User: My target is a DUF503 domain-containing protein from Chloroflexota: MVTISVLLTLHLPGVRSLKEKRAVVRSLTARLRGRLDLSAAEVGAQDQPRRAQIGFAVVSGDLATARRLAAEAQRFAAGELIGRAEIIDRAIEESVLHPD

My starting binder is a nanobody: QVQLVETGGGLVQPGGSLRLSCTASGYTDDGYSENWVRQAPGKGLEWLSGIGVFTGSPYYVDSVKGRFTISRDNAKNTLYLQMNSLQPDDTAVYFCARVGFDIDSGTPHTYWGQGTQVTVSS

This is the structural model for those sequences.
Amino acid sequence: MVTISVLLTLHLPGVRSLKEKRAVVRSLTARLRGRLDLSAAEVGAQDQPRRAQIGFAVVSGDLATARRLAAEAQRFAAGELIGRAEIIDRAIEESVLHPD
Amino acid sequence: QVQLVETGGGLVQPGGSLRLSCTASGYTDDGYSENWVRQAPGKGLEWLSGIGVFTGSPYYVDSVKGRFTISRDNAKNTLYLQMNSLQPDDTAVYFCARVGFDIDSGTPHTYWGQGTQVTVSS
């Protein structure tokens, strides 16, 4: 079993309130969950209106497939954020668990 | 590099339909997402819809869901946006965009077309 965790740090220059930020973040996390069947959530900077930290994870039996899914999720997030946010930092961790 | 060319824009009356096309030529990255984005007069960019090359699943912003349909013809290397029930506030320049990730640097990069004007008025 392979898991890949991705942490995106976002800058939201046009956002003026926590309410506006939460709308952007909620929309993105809901699409990641619904479209790609991923675990996704806001995981940090909850009290900052112009910053967000979004975490998501993929699981697969195969490392190459997990990497393709994680890369596609990042491309979709970057595309959906056009005009709303910038990805200013990214952290990735790959974990392998064997049944034996 | 890749060149993206949009076509199919024009003037349409409220309630009308248009189909936009985006034809890609040149180098193609191994993985990318394809997106439709618009910019209304005096406004910022608004992402509308996207489709990934790996999953092929389309997705939409709520305001166009049910009215707009993204699709792809792989043989023609062409991305489409079918727009139905158009309203005056859909008036904008419409862009196709490809988003890739450089795995080594971990940063997204975006290729843009030139845009096509869609005007919805009576």

Where does it sit?

Advisor: On a mostly helical, arginine-rich surface. Numbering sequentially along each chain, the binder's Ser33 in CDR1 and Val99 and Phe101 in CDR3 gather around target Arg75. CDR2 meets target Arg35, Glu72 and Phe76, while framework Val37, Leu45 and Trp112 cover target Ile82. All structures and outcomes here are computed, and none is confirmed by experiment.

User: One mutant has alanine in place of Asn35, leucine in place of Ile51 and asparagine in place of Phe54. Only Phe54 makes substantial contact, with target Arg68, Leu69 and Glu72. What does this do to the strength of the complex?

Advisor: Weakens it, in the prediction, and no reliable pose emerges. Losing the aromatic ring may matter, but the edits cannot be separated.

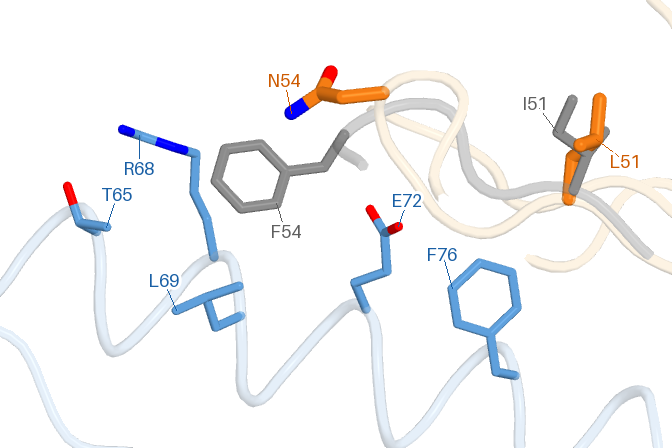
Asparagine 54 and leucine 51 are overlaid on the earlier pose near target Arg68, Leu69 and Glu72, with old side chains gray, new ones orange and target residues blue. In every panel, a dashed line is a polar contact in that particular model; only those that persist from model to model count as bonds in the text.

User: Take glutamate in place of Gly31, lysine in place of Gly52 and glutamine in place of Ser105. The originals graze target Arg75, Glu72 and Arg90, respectively. Does this favour or disfavour binding?

Advisor: It strongly disfavours predicted binding and leaves the pose uncertain. One possibility is that lysine needs room that position 52 lacks.

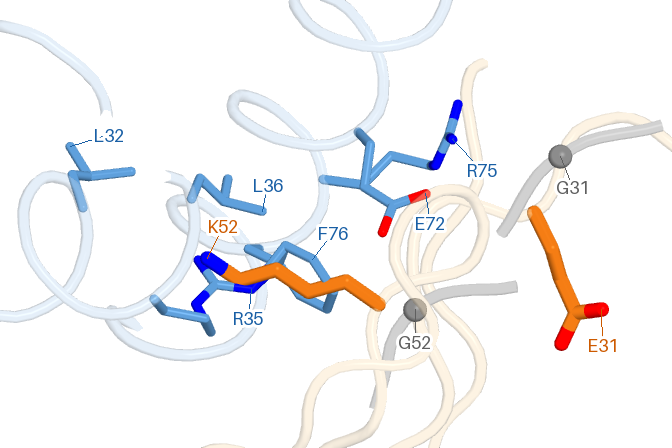
Lysine 52 and glutamate 31 are overlaid on the earlier pose near target Glu72 and Arg75.

User: Binder Asn35 and Ser57 brush target Gly79 and Arg35, and Gly106's backbone hydrogen-bonds to target Arg90. Would binding be better or worse with aspartate in place of Asn35, threonine in place of Ser57 and tyrosine in place of Gly106?

Advisor: Far worse, as modelled. Without a dependable pose, contacts cannot explain why.

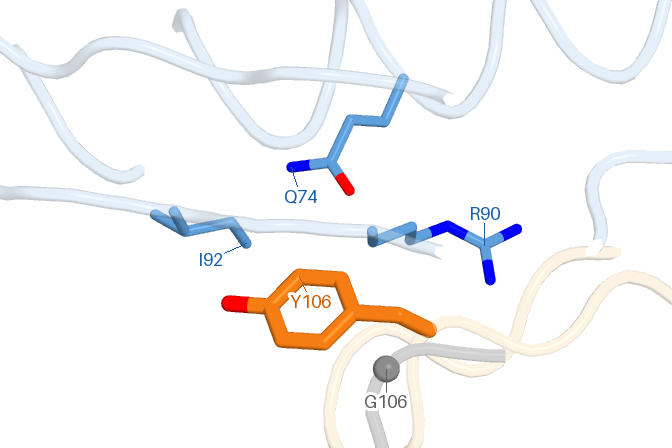
Tyrosine 106 appears with target Gln74, Arg90 and Ile92.

User: How do glutamine in place of Gly31 and isoleucine in place of both Gly52 and Phe54 look? The glycines skim target Arg75 and Glu72, while the ring lies against the target's helix.

Advisor: Poor; predicted binding deteriorates, and the placement is unresolved. Crowding at 52 or loss of the ring could again contribute.

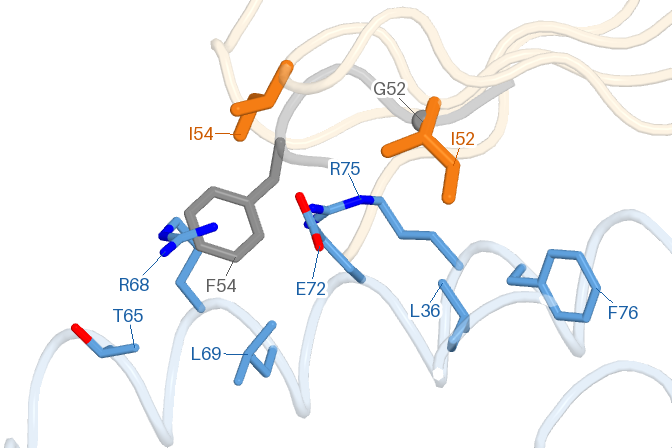
Isoleucines 54 and 52 appear with target Arg68, Leu69 and Glu72.

User: In CDR3, Pro108 rests on target Ala78. Could leucine in place of Pro108 give a tighter hold?

Advisor: Yes, a tighter hold is predicted, and this mutant becomes the incumbent, the design that subsequent edits build on and are compared with. Leu108 keeps target Ala78 and adds Gln74, Arg75 and Arg90. Its longer hydrophobic side chain probably reaches the carbon stems of those polar residues.

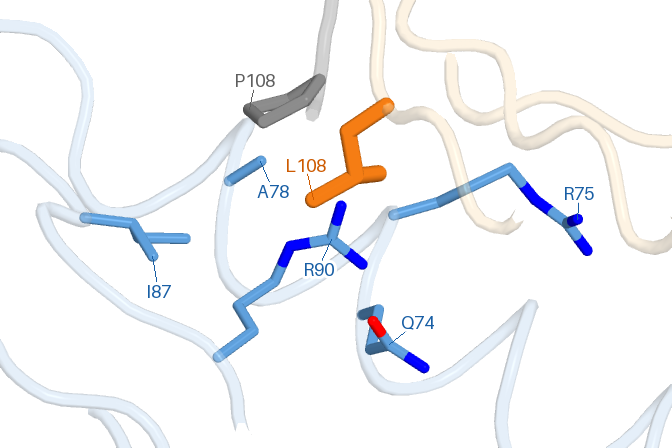
Leucine 108 appears with target Gln74, Arg75, Ala78 and Arg90.

User: What does tyrosine in place of Gly31, at the edge of target Arg75, do to the complex's strength?

Advisor: Weakens it, as computed. Tyr31 lies against target Arg68 and Arg75, but Leu108 loses target Ala78. Accommodating the ring may shift the binder at the expense of packing elsewhere.

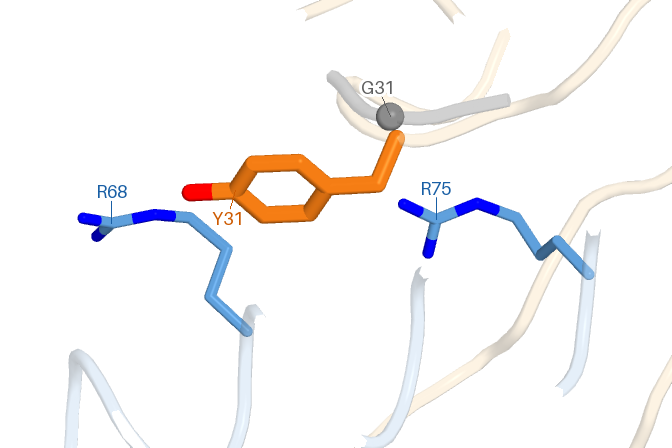
Tyrosine 31 appears with target Arg68 and Arg75.

User: Consider aspartate in place of both Gly31 and Ser33, with leucine in place of Gly106. Gly31 grazes target Arg75, Ser33 touches it and hydrogen-bonds to its backbone, and Gly106 bonds to target Arg90. Is binding favoured or disfavoured?

Advisor: Favoured, by prediction, making this the incumbent. Asp33 forms a salt bridge with target Arg75, and Asp31 lies near target Arg68 and Arg75. Leu106 keeps the backbone bond and adds target Ile92, while Asn35 leaves target Gly79. Both charge pairing and extra packing plausibly help.

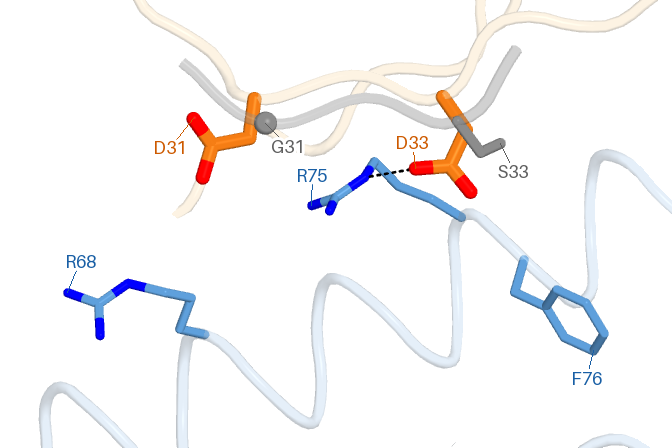
Aspartates 33 and 31 appear with target Arg68, Arg75 and Phe76.

User: Tyr32 and Gly100 skim target Arg75, and Ser57's backbone now bonds to target Arg35. Better or worse with aspartate in place of Tyr32, lysine in place of Ser57 and tryptophan in place of Gly100?

Advisor: Worse, the prediction suggests. Positions 32 and 100 gain no contact, and 57 loses its hydrogen bond. That loss, or stiffening CDR3 by removing glycine, may be responsible.

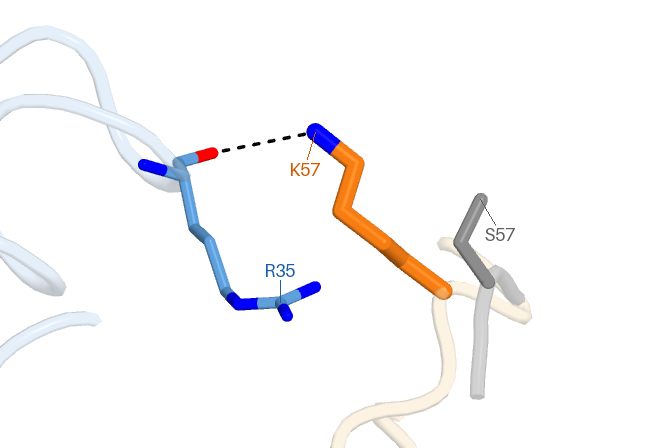
Lysine 57 appears with target Arg35.

User: How do glutamine in place of Asp31, asparagine in place of Thr55 and tyrosine in place of Ser57 look? Asp31 borders target Arg68 and Arg75; the others hydrogen-bond to target Arg35.

Advisor: Unremarkable, with predicted binding about unchanged, so the incumbent stays. Gln31 bonds to target Arg75, Asn55 bonds to target Glu72, and Tyr57 leans on target Arg35, which also comes near the binder's like-charged Lys65. Gains and losses may cancel.

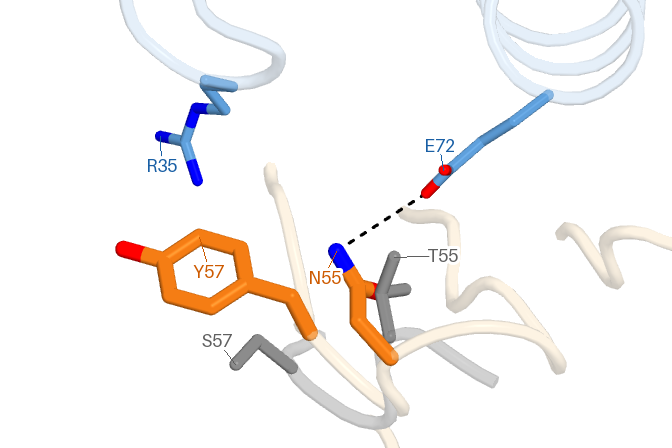
Asparagine 55 and tyrosine 57 appear with target Arg35 and Glu72.

User: Could isoleucine in place of Asp31, glycine in place of Asp33 and arginine in place of Tyr59 tighten the hold? The aspartates face target Arg75, and Tyr59 rests on target Arg35 and Phe76.

Advisor: No, a much looser hold is expected, with no trustworthy pose. Removing the salt-bridging acid while adding positive charge probably suits this basic surface poorly.

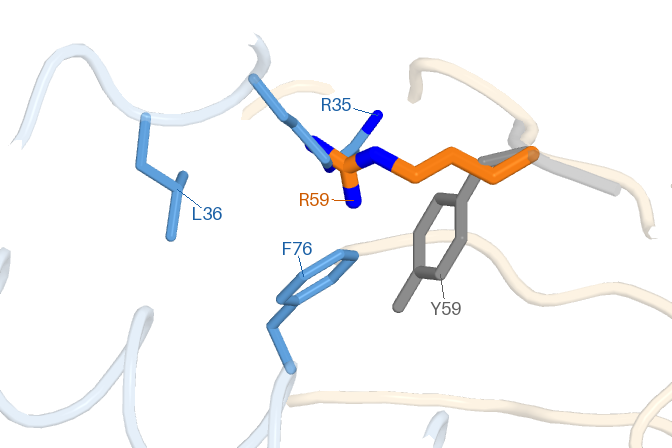
Arginine 59 is overlaid on the earlier pose near target Arg35, Leu36 and Phe76.

User: In CDR3, Phe101 contacts target Ala71, Gln74 and Arg75, Ile103 meets target Arg67, and Leu106 meets target Arg90 and Ile92. What do tyrosine in place of Phe101, leucine in place of Ile103 and asparagine in place of Leu106 do to the complex?

Advisor: Strengthen it, as modelled, and all three enter the incumbent. Those contacts persist, and Tyr101 adds a hydrogen bond to target Gln74. Its hydroxyl is a plausible contributor, though no mutant isolates it.

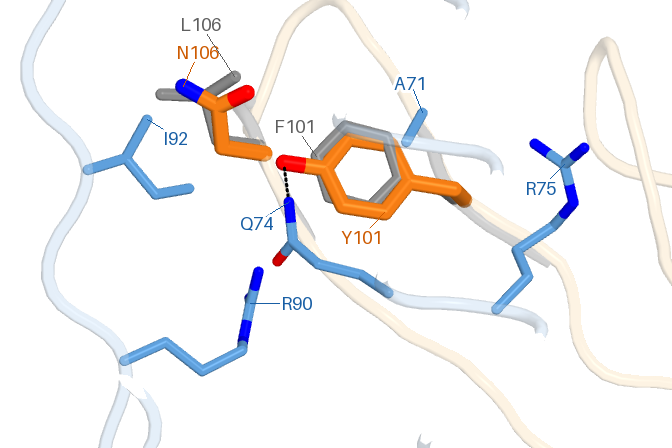
Tyrosine 101 and asparagine 106 appear with target Gln74, Arg75, Arg90 and Ile92.

User: Comment on histidine in place of Asn35, lysine in place of Gly52 and isoleucine in place of Tyr101. The first two originals brush target Gly79 and Arg35; Tyr101 bonds to target Gln74.

Advisor: This strongly disfavours computed binding. His35 touches target Gly79, and Lys52 pairs with target Glu72 but approaches the positive Arg75. The bond to target Gln74 disappears, and Thr55, Leu103 and Leu108 lose target Arg35, Arg67 and Gln74, respectively. Repulsion and lost contacts seem to outweigh the new salt bridge.

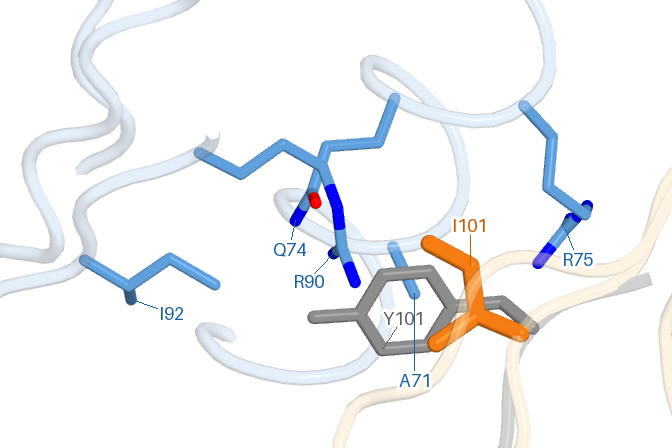
Isoleucine 101 appears with target Ala71, Gln74 and Arg75.

User: Would binding be better or worse with aspartate in place of Glu34, a CDR1 residue without consistent target contact?

Advisor: Neither; it is predicted to be similar, and the incumbent stands. Asp34 keeps the charge and stays off the target, which likely explains this, although Trp47 picks up target Gly79.

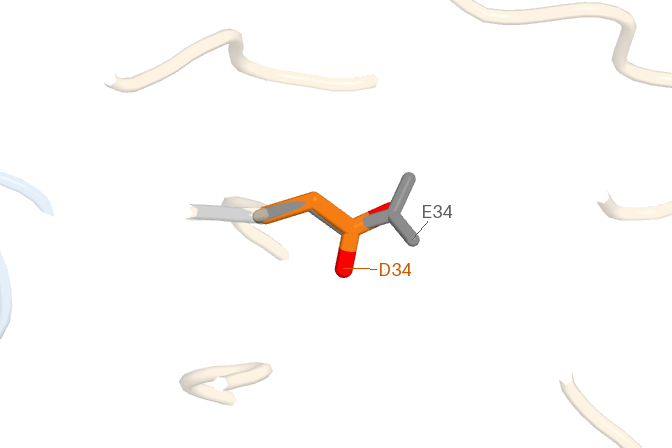
Aspartate 34 appears with no target residue close enough to draw.

User: How does serine in place of Gly52, just brushing target Arg35, look?

Advisor: Unremarkable, with modelled binding much the same, so glycine stays. Ser52 grazes target Glu72, and the backbone of Pro58 replaces Thr55 in bonding to target Arg35. A small side chain apparently fits here.

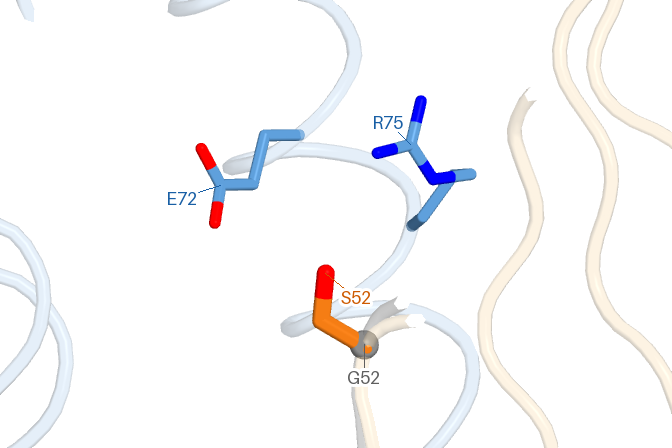
Serine 52 appears with target Glu72 and Arg75.

User: Could serine in place of Gly52 tighten the hold alongside isoleucine in place of Val99 and threonine in place of His109? Val99 touches target Arg75; His109 has no regular partner.

Advisor: No, the predicted hold stays similar, and the incumbent remains. Ile99 adds target Ala78 and Trp47 gains target Gly79, but Thr55 loses target Arg35. The extra packing seems to add little.

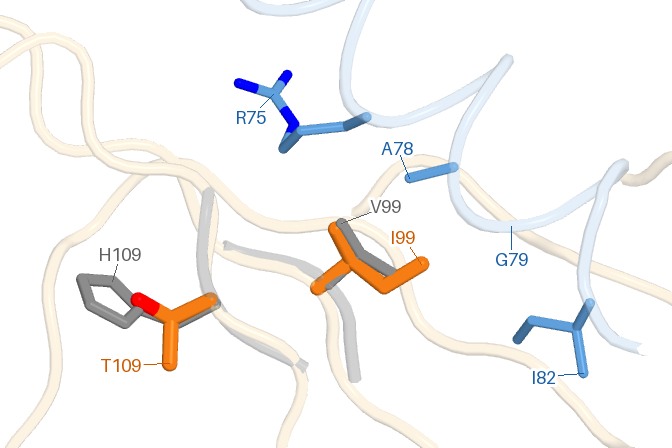
Isoleucine 99 and threonine 109 appear with target Arg75, Ala78 and Ile82.

User: What do tyrosine in place of Asp29, aspartate in place of Glu34 and arginine in place of Ser57 do to the complex? Only Ser57 has a steady partner, target Arg35.

Advisor: Nothing notable is predicted, so none is kept. Arg57 bonds to the backbone of target Arg35, and Trp47 gains target Gly79. Perhaps offsetting this, Thr55 loses its bond and Lys65 nears that same arginine.

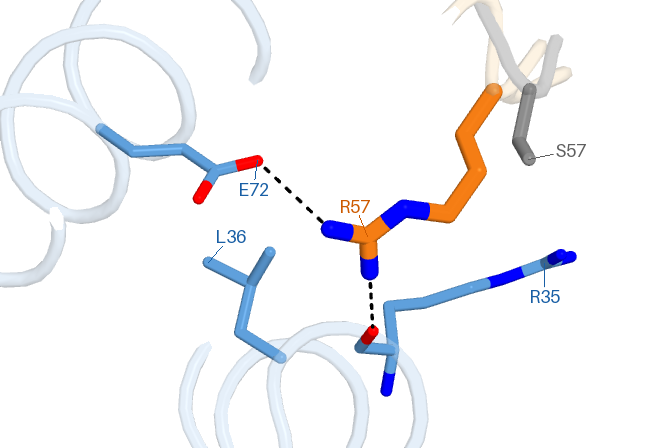
Arginine 57 appears with target Arg35, Leu36 and Glu72.

User: Tyr32 skims target Arg75, Tyr59 covers target Arg35 and Phe76, and Tyr101 engages target Ala71, Gln74 and Arg75. Is binding favoured or disfavoured by phenylalanine in place of Tyr32, methionine in place of Tyr59 and valine in place of Tyr101?

Advisor: Disfavoured, in the prediction. Met59 adds target Arg31 and Asn106 gains a bond to target Arg90, but Val101, Tyr60 and Leu108 lose target Gln74, Arg31 and Arg75, respectively. Valine is probably too short to replace the ring, though the other edits may contribute.

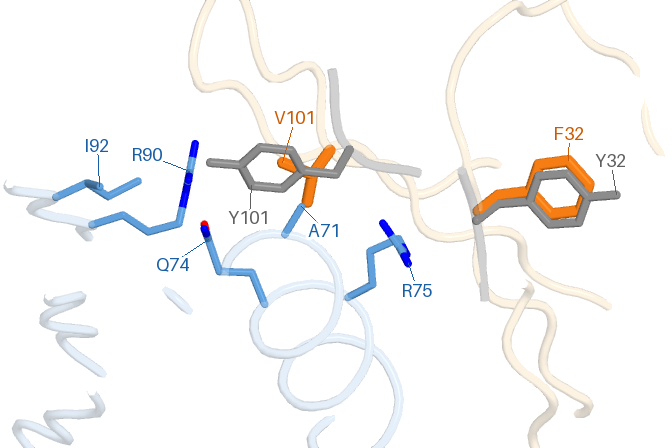
Valine 101 and phenylalanine 32 appear with target Ala71, Gln74 and Arg75.

User: Which design is best overall?

Advisor: The incumbent, predicted to bind far better than the start: QVQLVETGGGLVQPGGSLRLSCTASGYTDDDYDENWVRQAPGKGLEWLSGIGVFTGSPYYVDSVKGRFTISRDNAKNTLYLQMNSLQPDDTAVYFCARVGYDLDSNTLHTYWGQGTQVTVSS

It carries Asp31, Asp33, Tyr101, Leu103, Asn106 and Leu108. In its confidently modelled interface, Asp31 also forms a salt bridge with target Arg68.

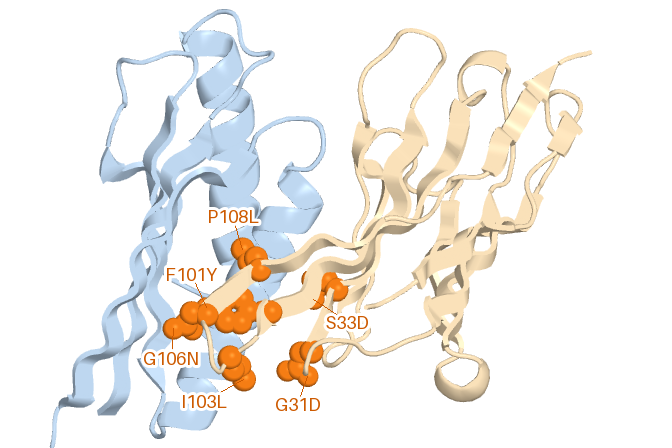
The whole final complex shows the target pale blue, the binder pale orange and side chains changed from the start as orange spheres.

User: What does this target want from a binder?

Advisor: The predictions favour CDR3 packing around target Gln74, Arg75 and Ala78. Leucine at 108 is the only gain shown by a lone edit. Combined edits support a hydrogen-bonding aromatic at 101 and an acid at 33 facing target Arg75, while the acid at 31 appears replaceable. At 106, leucine or asparagine reaches target Ile92 while the backbone holds target Arg90. The best design also keeps Tyr59 against target Arg35 and Phe76, and hydrophobic framework residues around target Ile82.

The predictions argue against tyrosine at 31. Less certainly, because the edits come in groups, they discourage bulky residues at 52, aliphatic replacements at 101, and removing the CDR1 acids while adding positive charge beside the target's arginines.